The target is a helix-turn-helix protein from Taibaiella chishuiensis.

Target sequence: MDITYIREKIKLLRRTKGITQKEMGSRLYMDERSYAKIERGEKKSIDILLLTSIADKLNVDLETLLGKENTAAATQAANTTTTTTGNTDIHSLIEAHQALREEIQQLKDEIKTMISSHQEALRILRHSE

Starting binder: SELEKAKRKYKEVFGDNVEVYYRNGALVVKADIDGVDVYLIEKPDGVELRAIDKDDVDDVEKTRRAAYKFVELPRKFMEFDIKEELKNQ

Here is the predicted structure of the unmutated complex.
Amino acid sequence: MDITYIREKIKLLRRTKGITQKEMGSRLYMDERSYAKIERGEKKSIDILLLTSIADKLNVDLETLLGKENTAAATQAANTTTTTTGNTDIHSLIEAHQALREEIQQLKDEIKTMISSHQEALRILRHSE
Amino acid sequence: SELEKAKRKYKEVFGDNVEVYYRNGALVVKADIDGVDVYLIEKPDGVELRAIDKDDVDDVEKTRRAAYKFVELPRKFMEFDIKEELKNQ
Repeated sequence: MDITYIREKIKLLRRTKGITQKEMGSRLYMDERSYAKIERGEKKSIDILLLTSIADKLNVDLETLLGKENTAAATQAANTTTTTTGNTDIHSLIEAHQALREEIQQLKDEIKTMISSHQEALRILRHSE
Repeated sequence: SELEKAKRKYKEVFGDNVEVYYRNGALVVKADIDGVDVYLIEKPDGVELRAIDKDDVDDVEKTRRAAYKFVELPRKFMEFDIKEELKNQ
């Protein structure tokens, strides 16, 4: 995966659509500084969940961000019986992160339930009739 | 203000190490847990919980652990609040 290509593609698509770094950060519920660090390209890798979110907020498919070479490599790996070790296979990485995203999303209901129950418990304790 | 009331509520529930803000029509609670940014995003049409590794390292297990630690934050503070309320009888 060519991370430099991906970071440059994100920047190009954002600029082409007339979206500032501030607005892109806002769409991702992040401050501008945090988003700008993603585009600067100082790191050797980018979180795949973040890439998926960026693609969604730019209204493009993830394949558009990866480019033809990265998409072709991913498609080729899916069509072969070549065994890979660990989490280096891009398909395994994508699947693990999608499952993680779903698992994390389910935790939101636990948090909301805990907060609601807490507020009700405090209300009852403060009621002194 | 409504924003300040919400900030106080969430800081009481999540502790002082979280940021609470409004962005793009959503109330956001953000915490840094073990190098992972975890966001609770309360949108008008739903709630999202999101975890992003700041180090650009694709460590699924680290990200999972951070999300679960984030869920445990309110549990500890809520238990404390109940105990303090009982003392105020």

All structures and outcomes here are computed predictions, not laboratory measurements.

## Candidate 1: positions 42 and 81

The binder gets E to D at position 42 and D to Y at position 81. E42 has no steady target contact, while D81 hydrogen-bonds to target H118. The pair may make the binder less potent than the reference (the best design so far, here the start). No reliable bound structure emerges. Losing the H118 bond could matter, but the substitutions can't be separated.

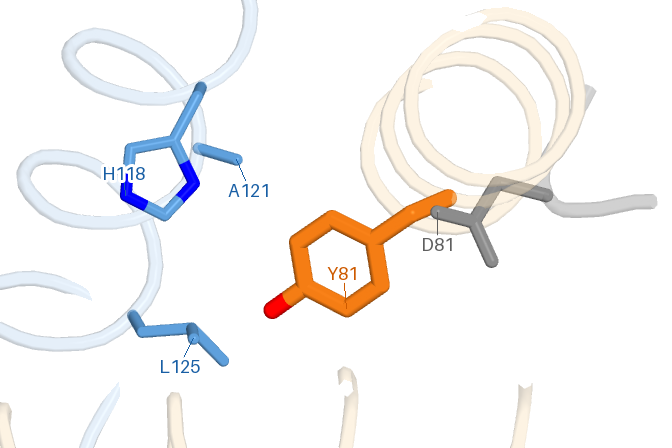
D to Y at position 81 near target H118, A121 and L125, with the old side chain gray, the new one orange and target residues blue. The close-ups each come from a single predicted structure, whose polar contacts are dashed; the text counts only contacts that most of the models share.

## Candidate 2: position 64

R to Y at position 64 replaces a helix 2 arginine that rests on target L100 and forms a salt bridge with E103. This is predicted to be detrimental to binding. The binder's placement becomes uncertain, plausibly because neutral tyrosine can't supply that charge pair.

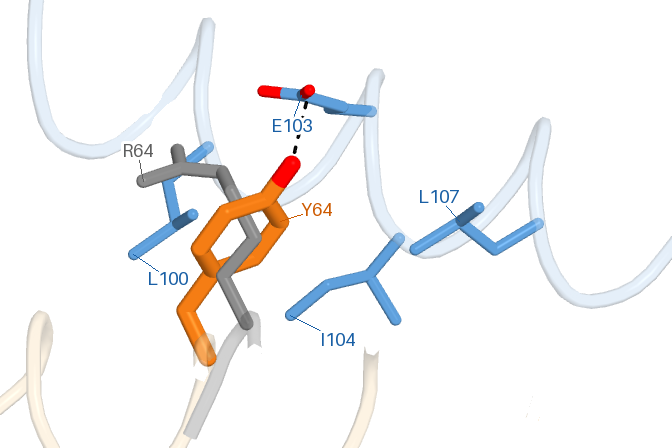
R to Y at position 64, with target L100, E103, I104 and L107.

## Candidate 3: positions 48 and 55

Next come E to M at position 48 and D to M at position 55. Binder E48, in strand 4, grazes target K108, and loop residue D55 has no steady partner. Together they loosen predicted binding and leave no dependable pose. Such sparse contacts don't explain the loss.

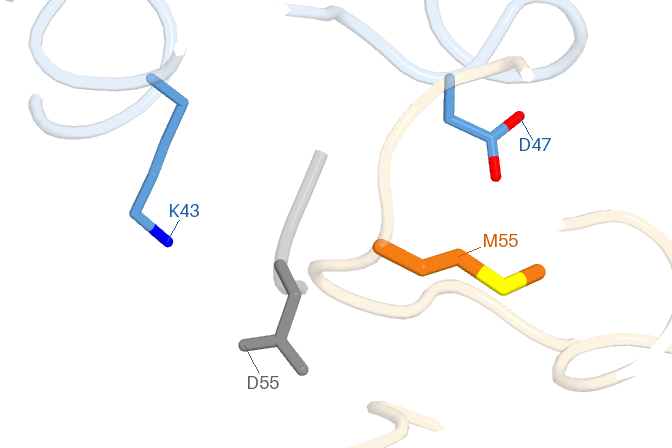
D to M at position 55, laid onto the reference's pose, with target K43 and D47.

## Candidate 4: position 51

Let's talk about A to S at position 51, where strand 4 brushes target L49 and I104. It hurts predicted binding, and the complex is no longer modelled with confidence. A hydroxyl may be poorly accommodated beside those hydrophobic side chains.

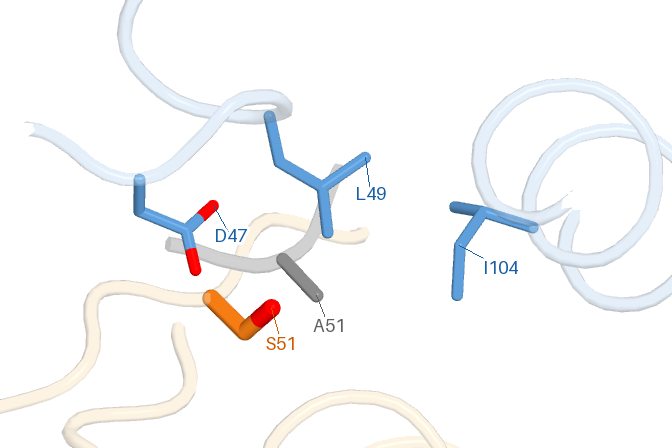
A to S at position 51, with target D47, L49 and I104.

## Candidate 5: position 64

R to V at position 64 again replaces the arginine touching target L100 and E103. It is predicted to make the binder less potent, with no settled pose. Since both an aromatic and a small branched residue lose here, arginine's charge and reach probably matter.

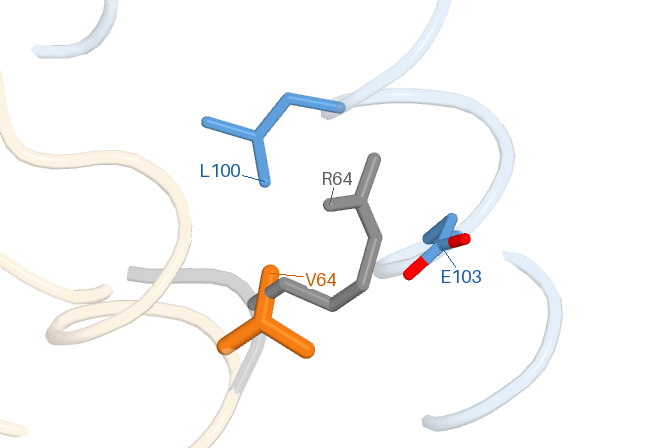
R to V at position 64, with target L100 and E103.

## Candidate 6: positions 26 and 49

This pairs A to L at position 26 with L to Y at position 49. Binder A26 touches target Y29, and binder L49 nestles among target I104, L107, K108 and I111. The predicted effect is detrimental. No trustworthy complex results, and either larger side chain could be crowding a snug site.

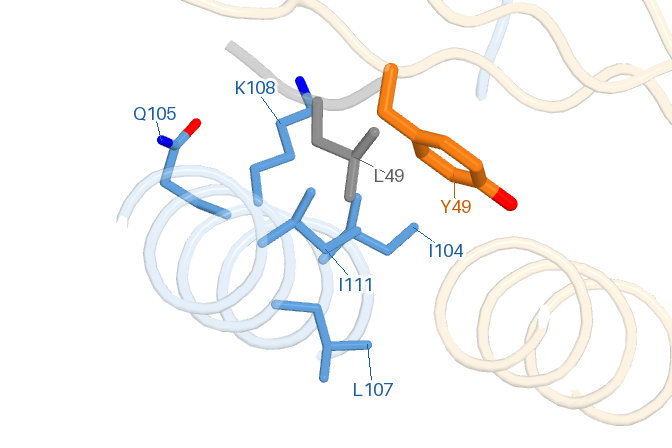
L to Y at position 49, with target I104, L107, K108 and I111.

## Candidate 7: position 58

D to N at position 58 alters a loop aspartate that hydrogen-bonds to target H97 and lies near target D47. The substitution greatly tightens predicted binding and becomes the reference.

N58 hydrogen-bonds to the backbone of target I46 and I48 and lies against L93 and H97. The likely reason is that asparagine, at almost the same size, removes repulsion between two acids and adds a hydrogen-bond donor.

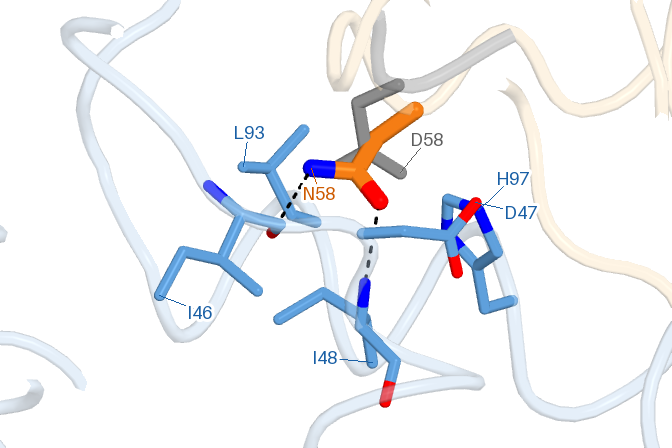
D to N at position 58, with target I46, D47, I48, L93 and H97.

## Candidate 8: positions 58 and 60

Consider N to D at position 58 with V to I at position 60. N58 holds the target backbone, and V60, in helix 2, touches target A96, H97 and L100. The pair badly hurts predicted binding. I60 keeps valine's partners, while D58 loses the backbone bonds and again faces target D47, so the reversal is the likelier cause.

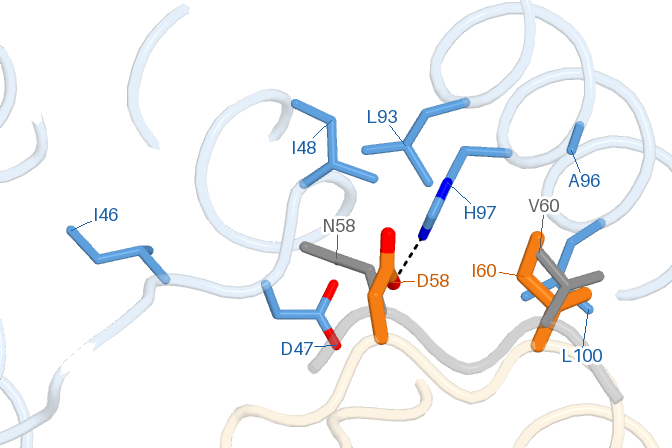
N to D at position 58 and V to I at position 60, with target D47, A96, H97 and L100.

## Candidate 9: positions 21 and 58

Here Y to K at position 21 joins N to W at position 58. Both old residues hydrogen-bond to target backbone, Y21 from strand 1 to Y29, and N58 to I46 and I48. The binder is expected to be far less potent and can't be placed reliably. Lost bonds or tryptophan's bulk could be responsible.

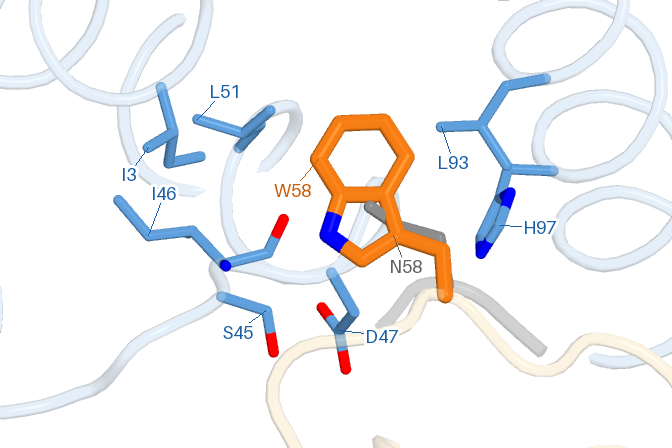
N to W at position 58, with target I46, D47, L93 and H97.

## Candidate 10: position 51

A to Y at position 51 replaces an alanine in light contact with target D47, L49 and I104. It is predicted to be strongly detrimental, with no convincing pose. Given serine's result, this spot seems to need something both small and nonpolar.

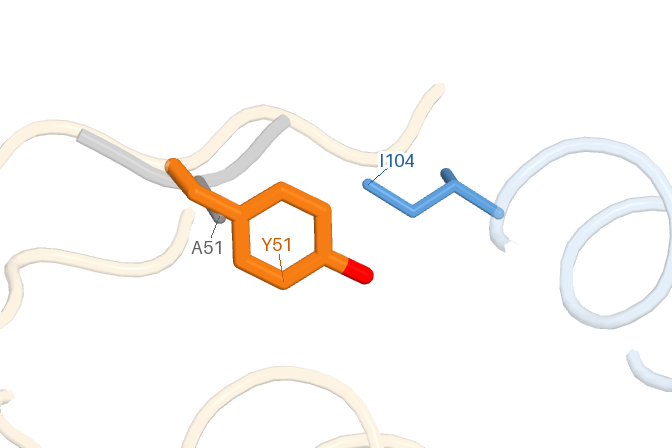
A to Y at position 51, with target I104.

## Candidate 11: positions 58 and 60

N to F at position 58 and V to Q at position 60 replace the backbone-bonding amide and the valine against target A96, H97 and L100. They loosen modelled binding. F58 touches only target L93, Q60 loses A96, and binder D53 loses its backbone bond to target D47. A ring presumably can't stand in for asparagine's hydrogen bonds, though glutamine may share the blame.

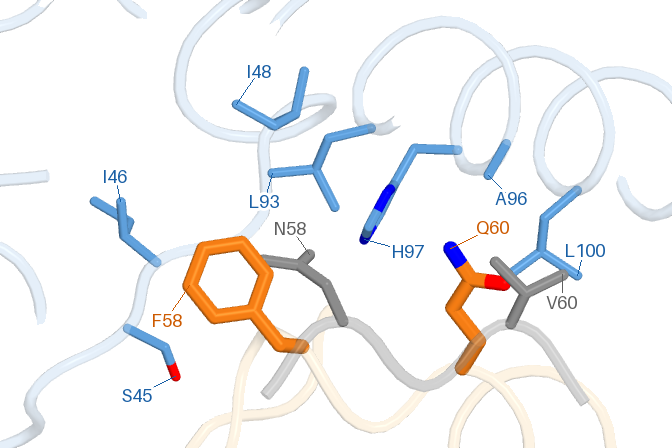
N to F at position 58 and V to Q at position 60, with target I46, I48, L93, A96, H97 and L100.

## Candidate 12: positions 47 and 53

Take V to L at position 47 and D to P at position 53, both in strand 4. V47 skims target K108, and D53 makes a backbone hydrogen bond to target D47. The combination hurts predicted binding. L47 reaches target K112, but P53 loses the bond, perhaps because proline lacks a backbone NH and constrains the strand.

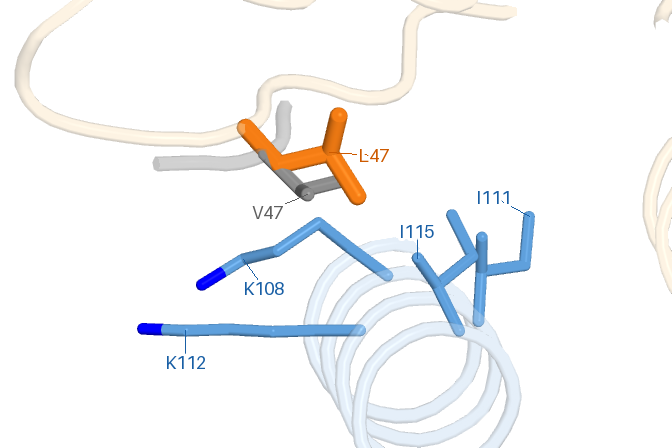
V to L at position 47, with target K108, I111, K112 and I115.

## Candidate 13: positions 56 and 82

This one has D to G at position 56 and I to L at position 82. Loop residue D56 touches target K43, S45 and I46, with a backbone bond to S45. I82, in helix 2, meets target H118, A121, L122 and L125. The pair is predicted to make the binder more potent, and both enter the reference.

G56 keeps the S45 bond, L82 keeps only H118 and A121, and binder L49 gains a backbone bond to target Q105. Glycine may relax the loop or usefully remove charge near target D47, but neither substitution is tested alone.

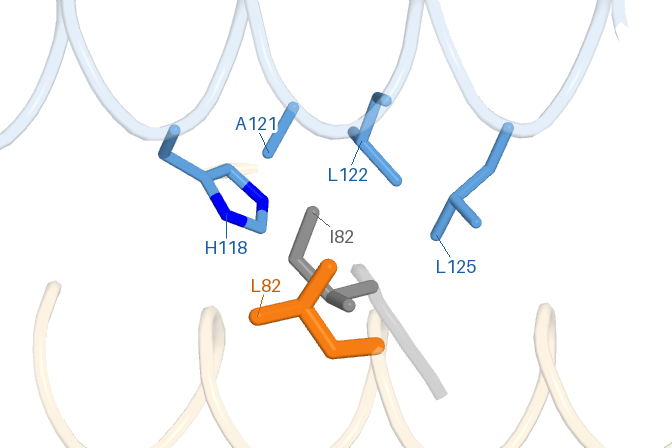
I to L at position 82, with target H118, A121, L122 and L125.

## Candidate 14: positions 23 and 53

R to H at position 23 comes with D to K at position 53. R23, in strand 1, lies across target S26, Y29, M30 and D31 and bonds to M30's backbone. D53 has its backbone bond to target D47. The predicted effect is severely detrimental, and the docking is uncertain. Histidine may lack the reach, though lysine could also contribute.

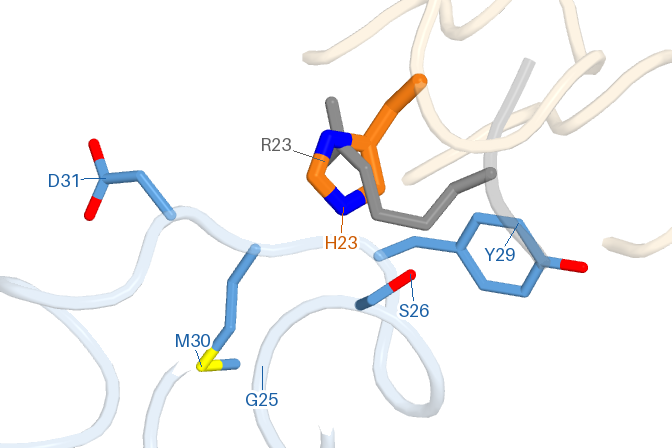
R to H at position 23, with target S26, Y29, M30 and D31.

## Candidate 15: positions 12 and 78

The substitutions are E to K at position 12 and M to L at position 78. E12, in helix 1, only grazes target R126, while M78, in helix 2, sits against target M114, I115 and H118. They tighten predicted binding, and both join the reference.

K12 has no steady contact, L78 keeps methionine's partners, and binder L82 picks up target L125. The less flexible leucine may suit this largely hydrophobic patch, but the contacts don't reveal which substitution helps.

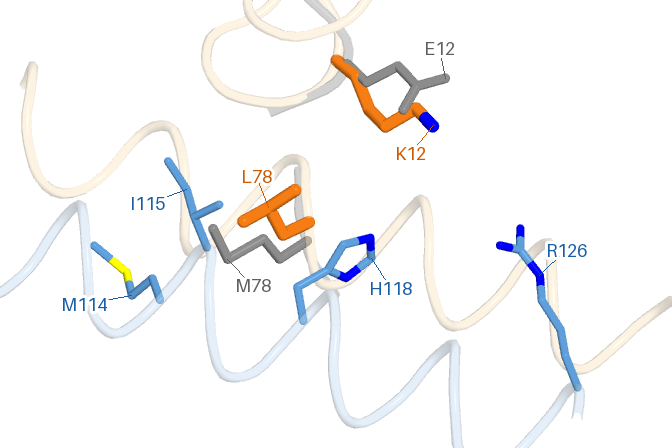
M to L at position 78 and E to K at position 12, with target M114, I115, H118 and R126.

## Candidate 16: positions 23 and 85

Let's look at R to Y at position 23 and E to A at position 85. R23 touches target S26, Y29 and D31 and bonds to M30's backbone. E85 touches target L122 and forms a salt bridge with R126. The pair sharply hurts predicted binding.

Y23 keeps the M30 bond, but A85 loses the salt bridge, and binder Y21 and V28 lose their hold on target Y29. Disruption at either site could explain the drop.

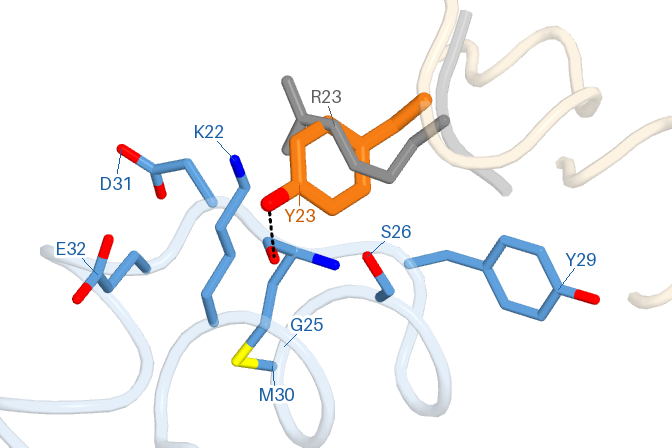
R to Y at position 23, with target S26, Y29, M30 and D31.

## The best design and what the target wants

Candidate 15 is the overall best, predicted to bind far better than the start. It carries E to K at position 12, D to G at position 56, D to N at position 58, M to L at position 78 and I to L at position 82.

Final sequence: SELEKAKRKYKKVFGDNVEVYYRNGALVVKADIDGVDVYLIEKPDGVELRAIDKDGVNDVEKTRRAAYKFVELPRKFLEFDLKEELKNQ

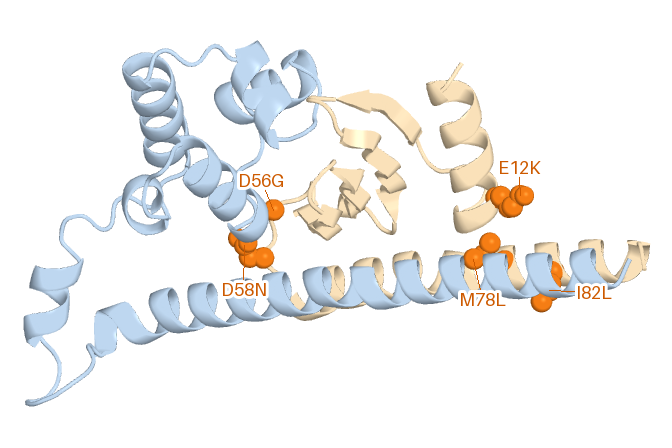
The final complex, with the target pale blue, the binder pale orange and side chains that differ from the start as orange spheres.

The predictions most clearly favor asparagine at binder position 58, a neutral amide that bonds to the target backbone beside acidic D47. Single substitutions also support arginine at 64, paired with target E103, and a small nonpolar residue at 51.

Less directly, they favor hydrophobic side chains at binder positions 49, 60, 71, 78 and 82, lining the target helix from A96 to L125. The preferred designs keep binder Y21 and R23 bonded to the backbone of target Y29 and M30, binder D81 against target H118, and binder E85 paired with target R126. Glycine suffices for the backbone bond at 56.

The predictions argue against an acid at 58, losing the charge at 64, and polarity or bulk at 51. Aromatics at 49 or 58, proline at 53 and replacements for R23 also look unfavorable, though only paired substitutions support that.